The starting design is a 121-residue nanobody (VHH) set against a CarD-like/TRCF RNAP-interacting domain-containing protein from Clostridia. The target sequence may represent just one domain.

Target: MFKKGEYILYGTVGVCQVEGISKPDFSNNDKVYYSLVPKFDQDTTIYIPVDSPKVKMREIMTRQEAEQFILALPSVEGKQYANDKERPQAYRQILESGDCTELASMIKEISEMEQNRRGKGKPLSIRERDGVKSARKLLFGELATALDICPEEIPDYITSQIGEA

Starting design: QVQLQESGGGVVGPGGSLRLACAFSGRTVYVTYSAWFRQTPGEERDFVAAIGWKGGPPSYGDFVEGRFTITRDNAKNTVNLQMNFLKPEDTADYYCAAFRDPVQESLTVYWGQGTQVTVSS

This is the structural model for those sequences.
Amino acid sequence: MFKKGEYILYGTVGVCQVEGISKPDFSNNDKVYYSLVPKFDQDTTIYIPVDSPKVKMREIMTRQEAEQFILALPSVEGKQYANDKERPQAYRQILESGDCTELASMIKEISEMEQNRRGKGKPLSIRERDGVKSARKLLFGELATALDICPEEIPDYITSQIGEA
Amino acid sequence: QVQLQESGGGVVGPGGSLRLACAFSGRTVYVTYSAWFRQTPGEERDFVAAIGWKGGPPSYGDFVEGRFTITRDNAKNTVNLQMNFLKPEDTADYYCAAFRDPVQESLTVYWGQGTQVTVSS
């Protein structure tokens, strides 16, 4: 049960703050809802029943956990796929999971793919670019919130701690 | 993404009338309901009125007591709130809202910036 003021990760929307817990006037049922405000889109409110587990919700990392996660990033390997047809569904599953290690592994895999393709003059596909953009949004948004800095500062912060971004 | 722009707020005497308008733009195909809410400083937003995007009867908060009418103008892509017999307790910021189709039981609401209504005694 999340409390008012907590930051959570909500599905593929990303970091939200719990605005409140109530029975909204516009609902036609007795269910209690969280009201969530995406941290990086303040003109939106998401209402979700507190007893509905269909979209993954979890607390974000603490500051200490975020710092330890960053120090562990060099040990995270890009995930390898035996069949390129597996990638689109795997990316969707990773993004929906919100698992920080899987997100980092996805980012590393796509970055390695981009580097290899520069040697062959092939750019990333639109789906690969959109996938890495989405994964970075989720991961850097959470890290930035936990560290109380702007998401745009995250690459430089990672570099300062481990020498890579 | 749906963008909302309110207009029509102002200052009136008790018993007066105002007509609020909310203009919608962007990806409105996903909107199922539009609504008006109001808020006084330090309080939560109160439900005022709602109307379906494609029809159905409007609904109103209990305090409206038949004084307000919500309508949709499909030609102008607007939702209007006609407010009659205004009382000092109706003084508030009025917000337009757009509700998206539920996805996995969640309900997403997009908000406008608000328009001030002041009923001076």

All structures and binding effects here are computed predictions, not experimental findings. Numbering runs sequentially along each chain and follows no antibody scheme.

The binder lays its CDR3 loop and the adjoining framework along a target strand: L107, V109 and W111 form backbone hydrogen bonds with target Y47, T45 and D43, respectively. Binder residues 104 to 106 meet the surface around target I48, P49 and V55, while binder F99 rests against target F26. Every substitution is made in the binder, on the best design so far.

## Variant 1: S106N

S106, in CDR3, hydrogen-bonds to target Y10 and lies against target I48. How does S106N compare with the starting design in affinity?

Result: It is predicted to fall far short. No reliable bound arrangement emerges, so its contacts are unknown. Asparagine's longer polar side chain may miss serine's hydrogen bond while suiting nonpolar I48 poorly.

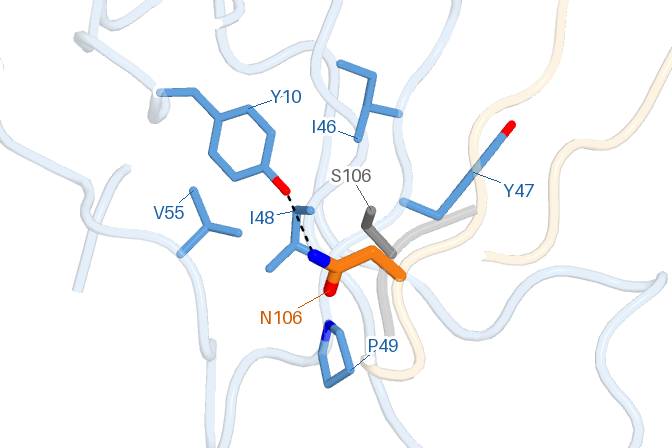
S106N, with the old side chain gray, the new one orange, and target residues including Y10 and I48 blue. Throughout, dashed lines are the polar contacts of just the one model drawn; a bond that most other predictions lack is treated as absent in the text.

## Variant 2: S106M

S106M puts a flexible, nonpolar chain where serine meets target Y10 and I48. Would you call this a stronger or weaker binder?

Result: Much weaker, by prediction. The binder cannot be placed with confidence. Hydrophobicity alone appears insufficient here, and methionine may be too long or too mobile.

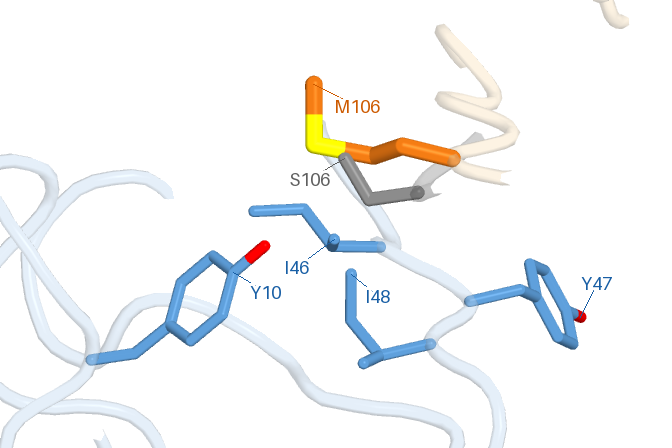
S106M beside target Y10, I46, Y47 and I48.

## Variant 3: S106D

S106D brings a negative charge to the same site by target Y10 and I48. How does predicted affinity change?

Result: It falls, though less than with asparagine or methionine. The bound position is uncertain, but stripping water from a carboxylate beside I48 would plausibly be costly.

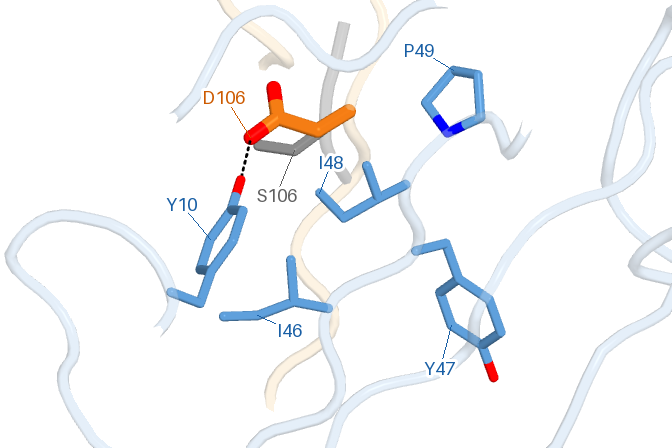
S106D with target Y10 and I46 through P49.

## Variant 4: S106Y

S106Y replaces the serine touching target Y10 and I48 with an aromatic ring bearing a hydroxyl. If you were considering ordering it, would you expect better or worse binding?

Result: Far worse; predicted binding drops steeply. There is no dependable structure to inspect. The ring may be too bulky, and it would hold its hydroxyl far from serine's position.

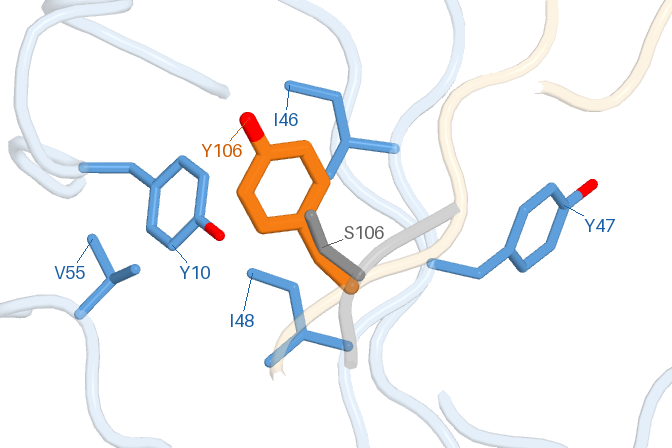
S106Y among target residues including Y10, I48 and V55.

## Variant 5: E105Q

E105, in CDR3, rests on target P49, hydrogen-bonds to target S52 and forms a salt bridge with target K54. Would E105Q outcompete the starting design?

Result: No, it is predicted to lose. Its contacts cannot be assigned reliably. Glutamine keeps roughly the same shape without the charge, which suggests that the salt bridge matters.

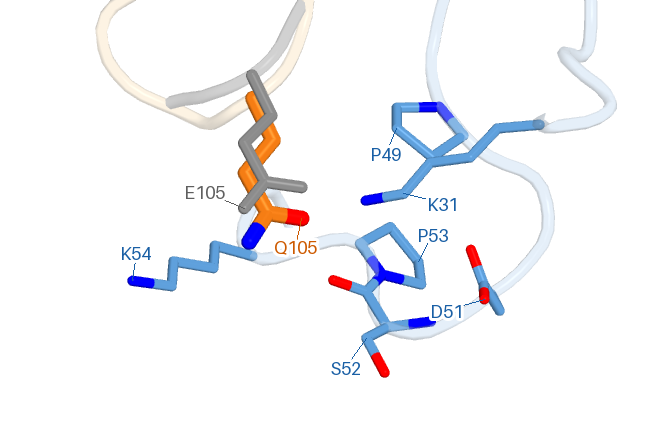
E105Q with target residues including K31, P49, S52 and K54.

## Variant 6: T108L

T108, in CDR3, only grazes target T44, T45 and I46. How does T108L measure up against the starting design?

Result: Its computed affinity falls far short, and its placement is unresolved. Such light contacts do not explain the loss. Threonine branches at its beta carbon, which favors an extended backbone, so it may support the strand pairing on either side.

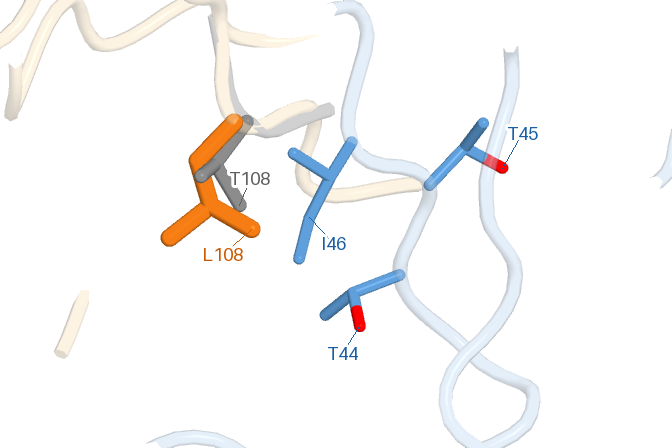
T108L alongside target T44, T45 and I46.

## Variant 7: V31I+E105D

V31, in CDR1, has no persistent target contact, while E105 meets target P49, S52 and K54. Would V31I+E105D make a stronger or weaker binder?

Result: Stronger, by prediction, and both substitutions carry forward. I31 also lacks a lasting contact. D105 keeps the P49 contact and K54 salt bridge but loses the S52 hydrogen bond. The shorter acid may have less flexibility to give up on binding, although neither substitution can be credited alone.

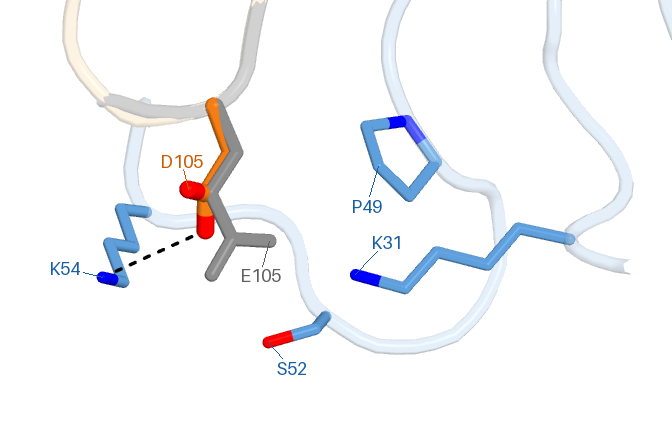
E105D with target K31, P49, S52 and K54.

## Variant 8: F99P

F99, in CDR3, leans against F26 in a target helix. What happens to predicted affinity with F99P?

Result: It falls sharply, with no trustworthy bound structure. Proline removes the aromatic ring and constrains the backbone, and either change could be responsible.

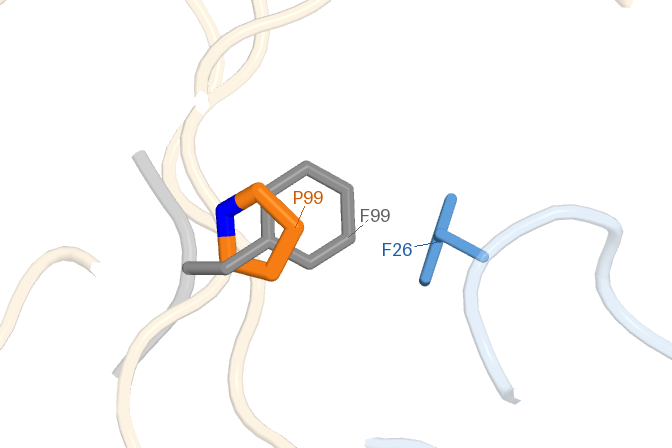
F99P next to target F26.

## Variant 9: D105I

D105 touches target P49 and pairs with target K54. Before ordering D105I, would you expect it to bind better or worse than the best design so far?

Result: Much worse, in the prediction. Its binding geometry is unclear. Isoleucine cannot form a salt bridge, again suggesting that this position needs its charge.

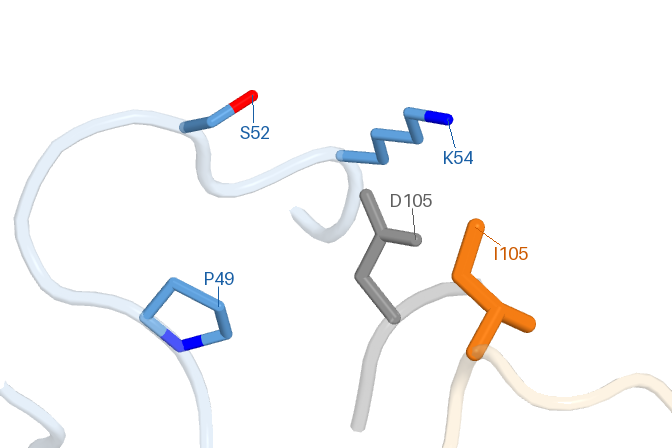
D105I laid onto the earlier design's pose, with target P49, S52 and K54.

## Variant 10: D105N+L107R

D105 meets target P49 and K54, while L107, also in CDR3, touches target F26 and pairs its backbone with target Y47. Would D105N+L107R outcompete the best design so far?

Result: No, it is predicted to lose heavily, and no convincing complex emerges. Neutralizing the acid and putting a charge beside aromatic rings are both plausible costs, but their effects cannot be separated.

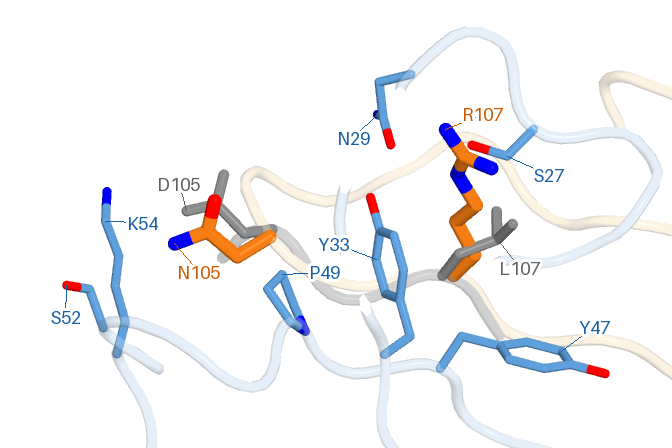
D105N+L107R with target residues including Y33, Y47, P49 and K54.

## Variant 11: S106I

In the best design so far, S106 only brushes target Y10, I46, Y47 and I48. How does S106I compare in affinity?

Result: It is predicted to outperform that design and is kept. I106 nestles against target I48 and V55. Binder D105 leaves target P49 and K54 for a salt bridge with target K31, and binder L107 gains packing against target Y47.

A compact, beta-branched hydrophobe may fit where polar, longer or bulkier side chains do not. However, the other substitutions at 106 were made without V31I+E105D, when serine had a Y10 hydrogen bond to lose.

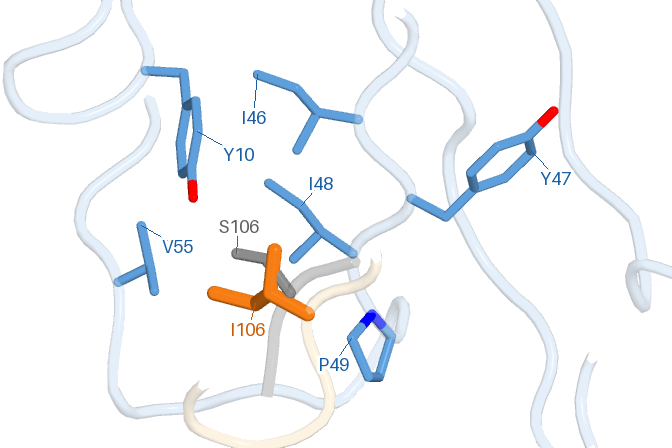
S106I among target Y10, I46 through P49, and V55.

## Variant 12: V103P

V103, in CDR3, makes no consistent contact with the target. Would V103P give a stronger or weaker binder?

Result: Far weaker, as modelled. P103 makes no lasting contact either, but binder L107 loses a contact with target Y33. Proline may reshape the loop enough to disturb residues farther along.

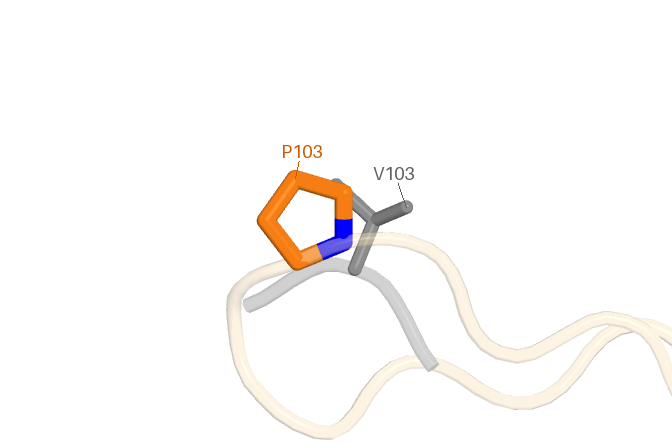
V103P, with no target residue close enough to draw.

## Variant 13: Y33D+Q104G

The binder's own Y33, in CDR1, grazes target F26, and Q104, in CDR3, now lies against target K54. How does predicted affinity respond to Y33D+Q104G?

Result: It falls greatly. Neither new residue keeps a steady hold on the target. Binder D105 regains its salt bridge with target K54, while binder L107 loses contact with target Y33. Glycine may loosen the loop, or the missing ring may have supported it; the pair leaves this open.

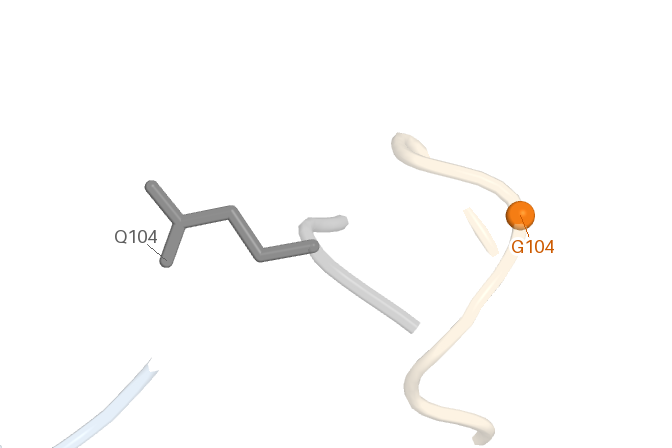
Q104G, with the old binder laid onto the new pose and no target residue near enough to draw.

## Variant 14: L107I

L107 sits against target F26, Y33 and Y47 and shares a backbone hydrogen bond with Y47. If you ordered L107I, would you expect better or worse binding than the best design so far?

Result: Better; predicted binding improves, and the substitution carries forward. I107 keeps those contacts and adds target S27. Binder D105 gains a backbone hydrogen bond to target Y33, while binder Q104 leaves target K54. Moving the branch closer to the backbone may improve the fit in this aromatic patch and favor strand pairing.

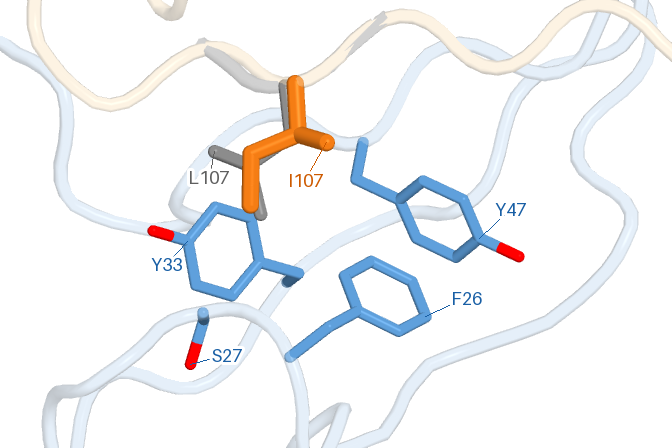
L107I with target F26, S27, Y33 and Y47.

## Variant 15: Y33L+D105F

Binder Y33 lightly contacts target F26, while D105 has a salt bridge with target K31 and a backbone hydrogen bond to target Y33. Would Y33L+D105F outcompete the best design so far?

Result: No, it is expected to lose by a wide margin, and its contacts remain undetermined. Loss of the acid fits the other results at 105, though Y33L may contribute.

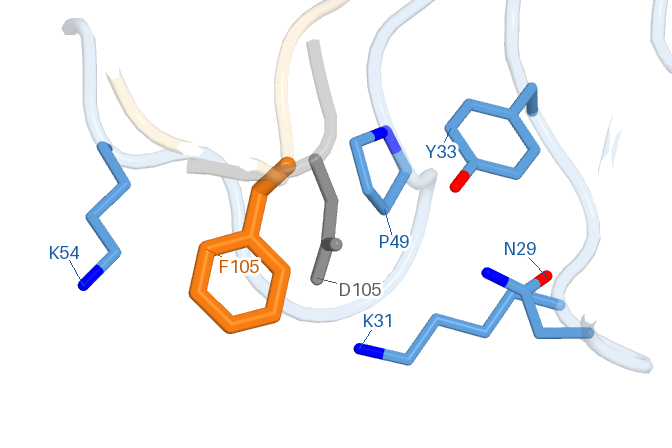
D105F with target N29, K31, Y33, P49 and K54.

## Variant 16: D101F

D101, in CDR3, has no sustained target contact. How does D101F compare with the best design so far?

Result: It matches it closely in predicted affinity and is not kept. F101 also finds no steady partner, which may explain why so large a chemical change matters so little.

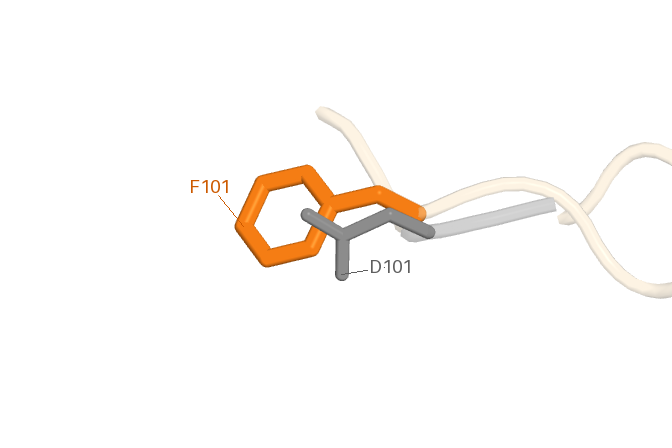
D101F, with no target residue within drawing range.

## The best design and what the predictions favor

The best design overall is V31I+E105D+S106I+L107I. It is predicted to bind far better than the starting design, with moderate confidence in the modelled interface.

Final design: QVQLQESGGGVVGPGGSLRLACAFSGRTVYITYSAWFRQTPGEERDFVAAIGWKGGPPSYGDFVEGRFTITRDNAKNTVNLQMNFLKPEDTADYYCAAFRDPVQDIITVYWGQGTQVTVSS

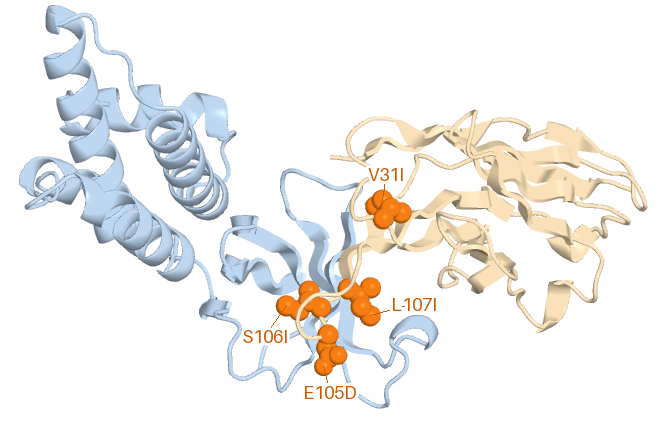
The final complex, with the target pale blue, the binder pale orange, and side chains that differ from the start as orange spheres.

The predictions favor a binder that pairs with the target's strand. Binder I107, V109 and W111 supply backbone hydrogen bonds to target Y47, T45 and D43. Binder Y110 and W111 cover target T44, and binder Q113 hydrogen-bonds to target D43, although no variant tests positions 109 to 113.

Beside that pairing, the favored side chains are an acid at 105, within reach of target K31 or K54, and compact, beta-branched hydrophobes at 106 and 107. Isoleucine suits both, meeting target I48 from 106 and target F26, S27, Y33 and Y47 from 107. The predictions also favor keeping binder T108, and binder F99 against target F26.

They argue against removing the charge at 105, placing asparagine, aspartate, methionine or tyrosine at 106, using leucine at 108, or introducing proline at 99 or 103. Arginine at 107, glycine at 104 and replacements of binder Y33 are suspect, but appear only in paired substitutions. Even CDR3 positions with little target contact deserve care, probably because they shape the loop that carries the interface.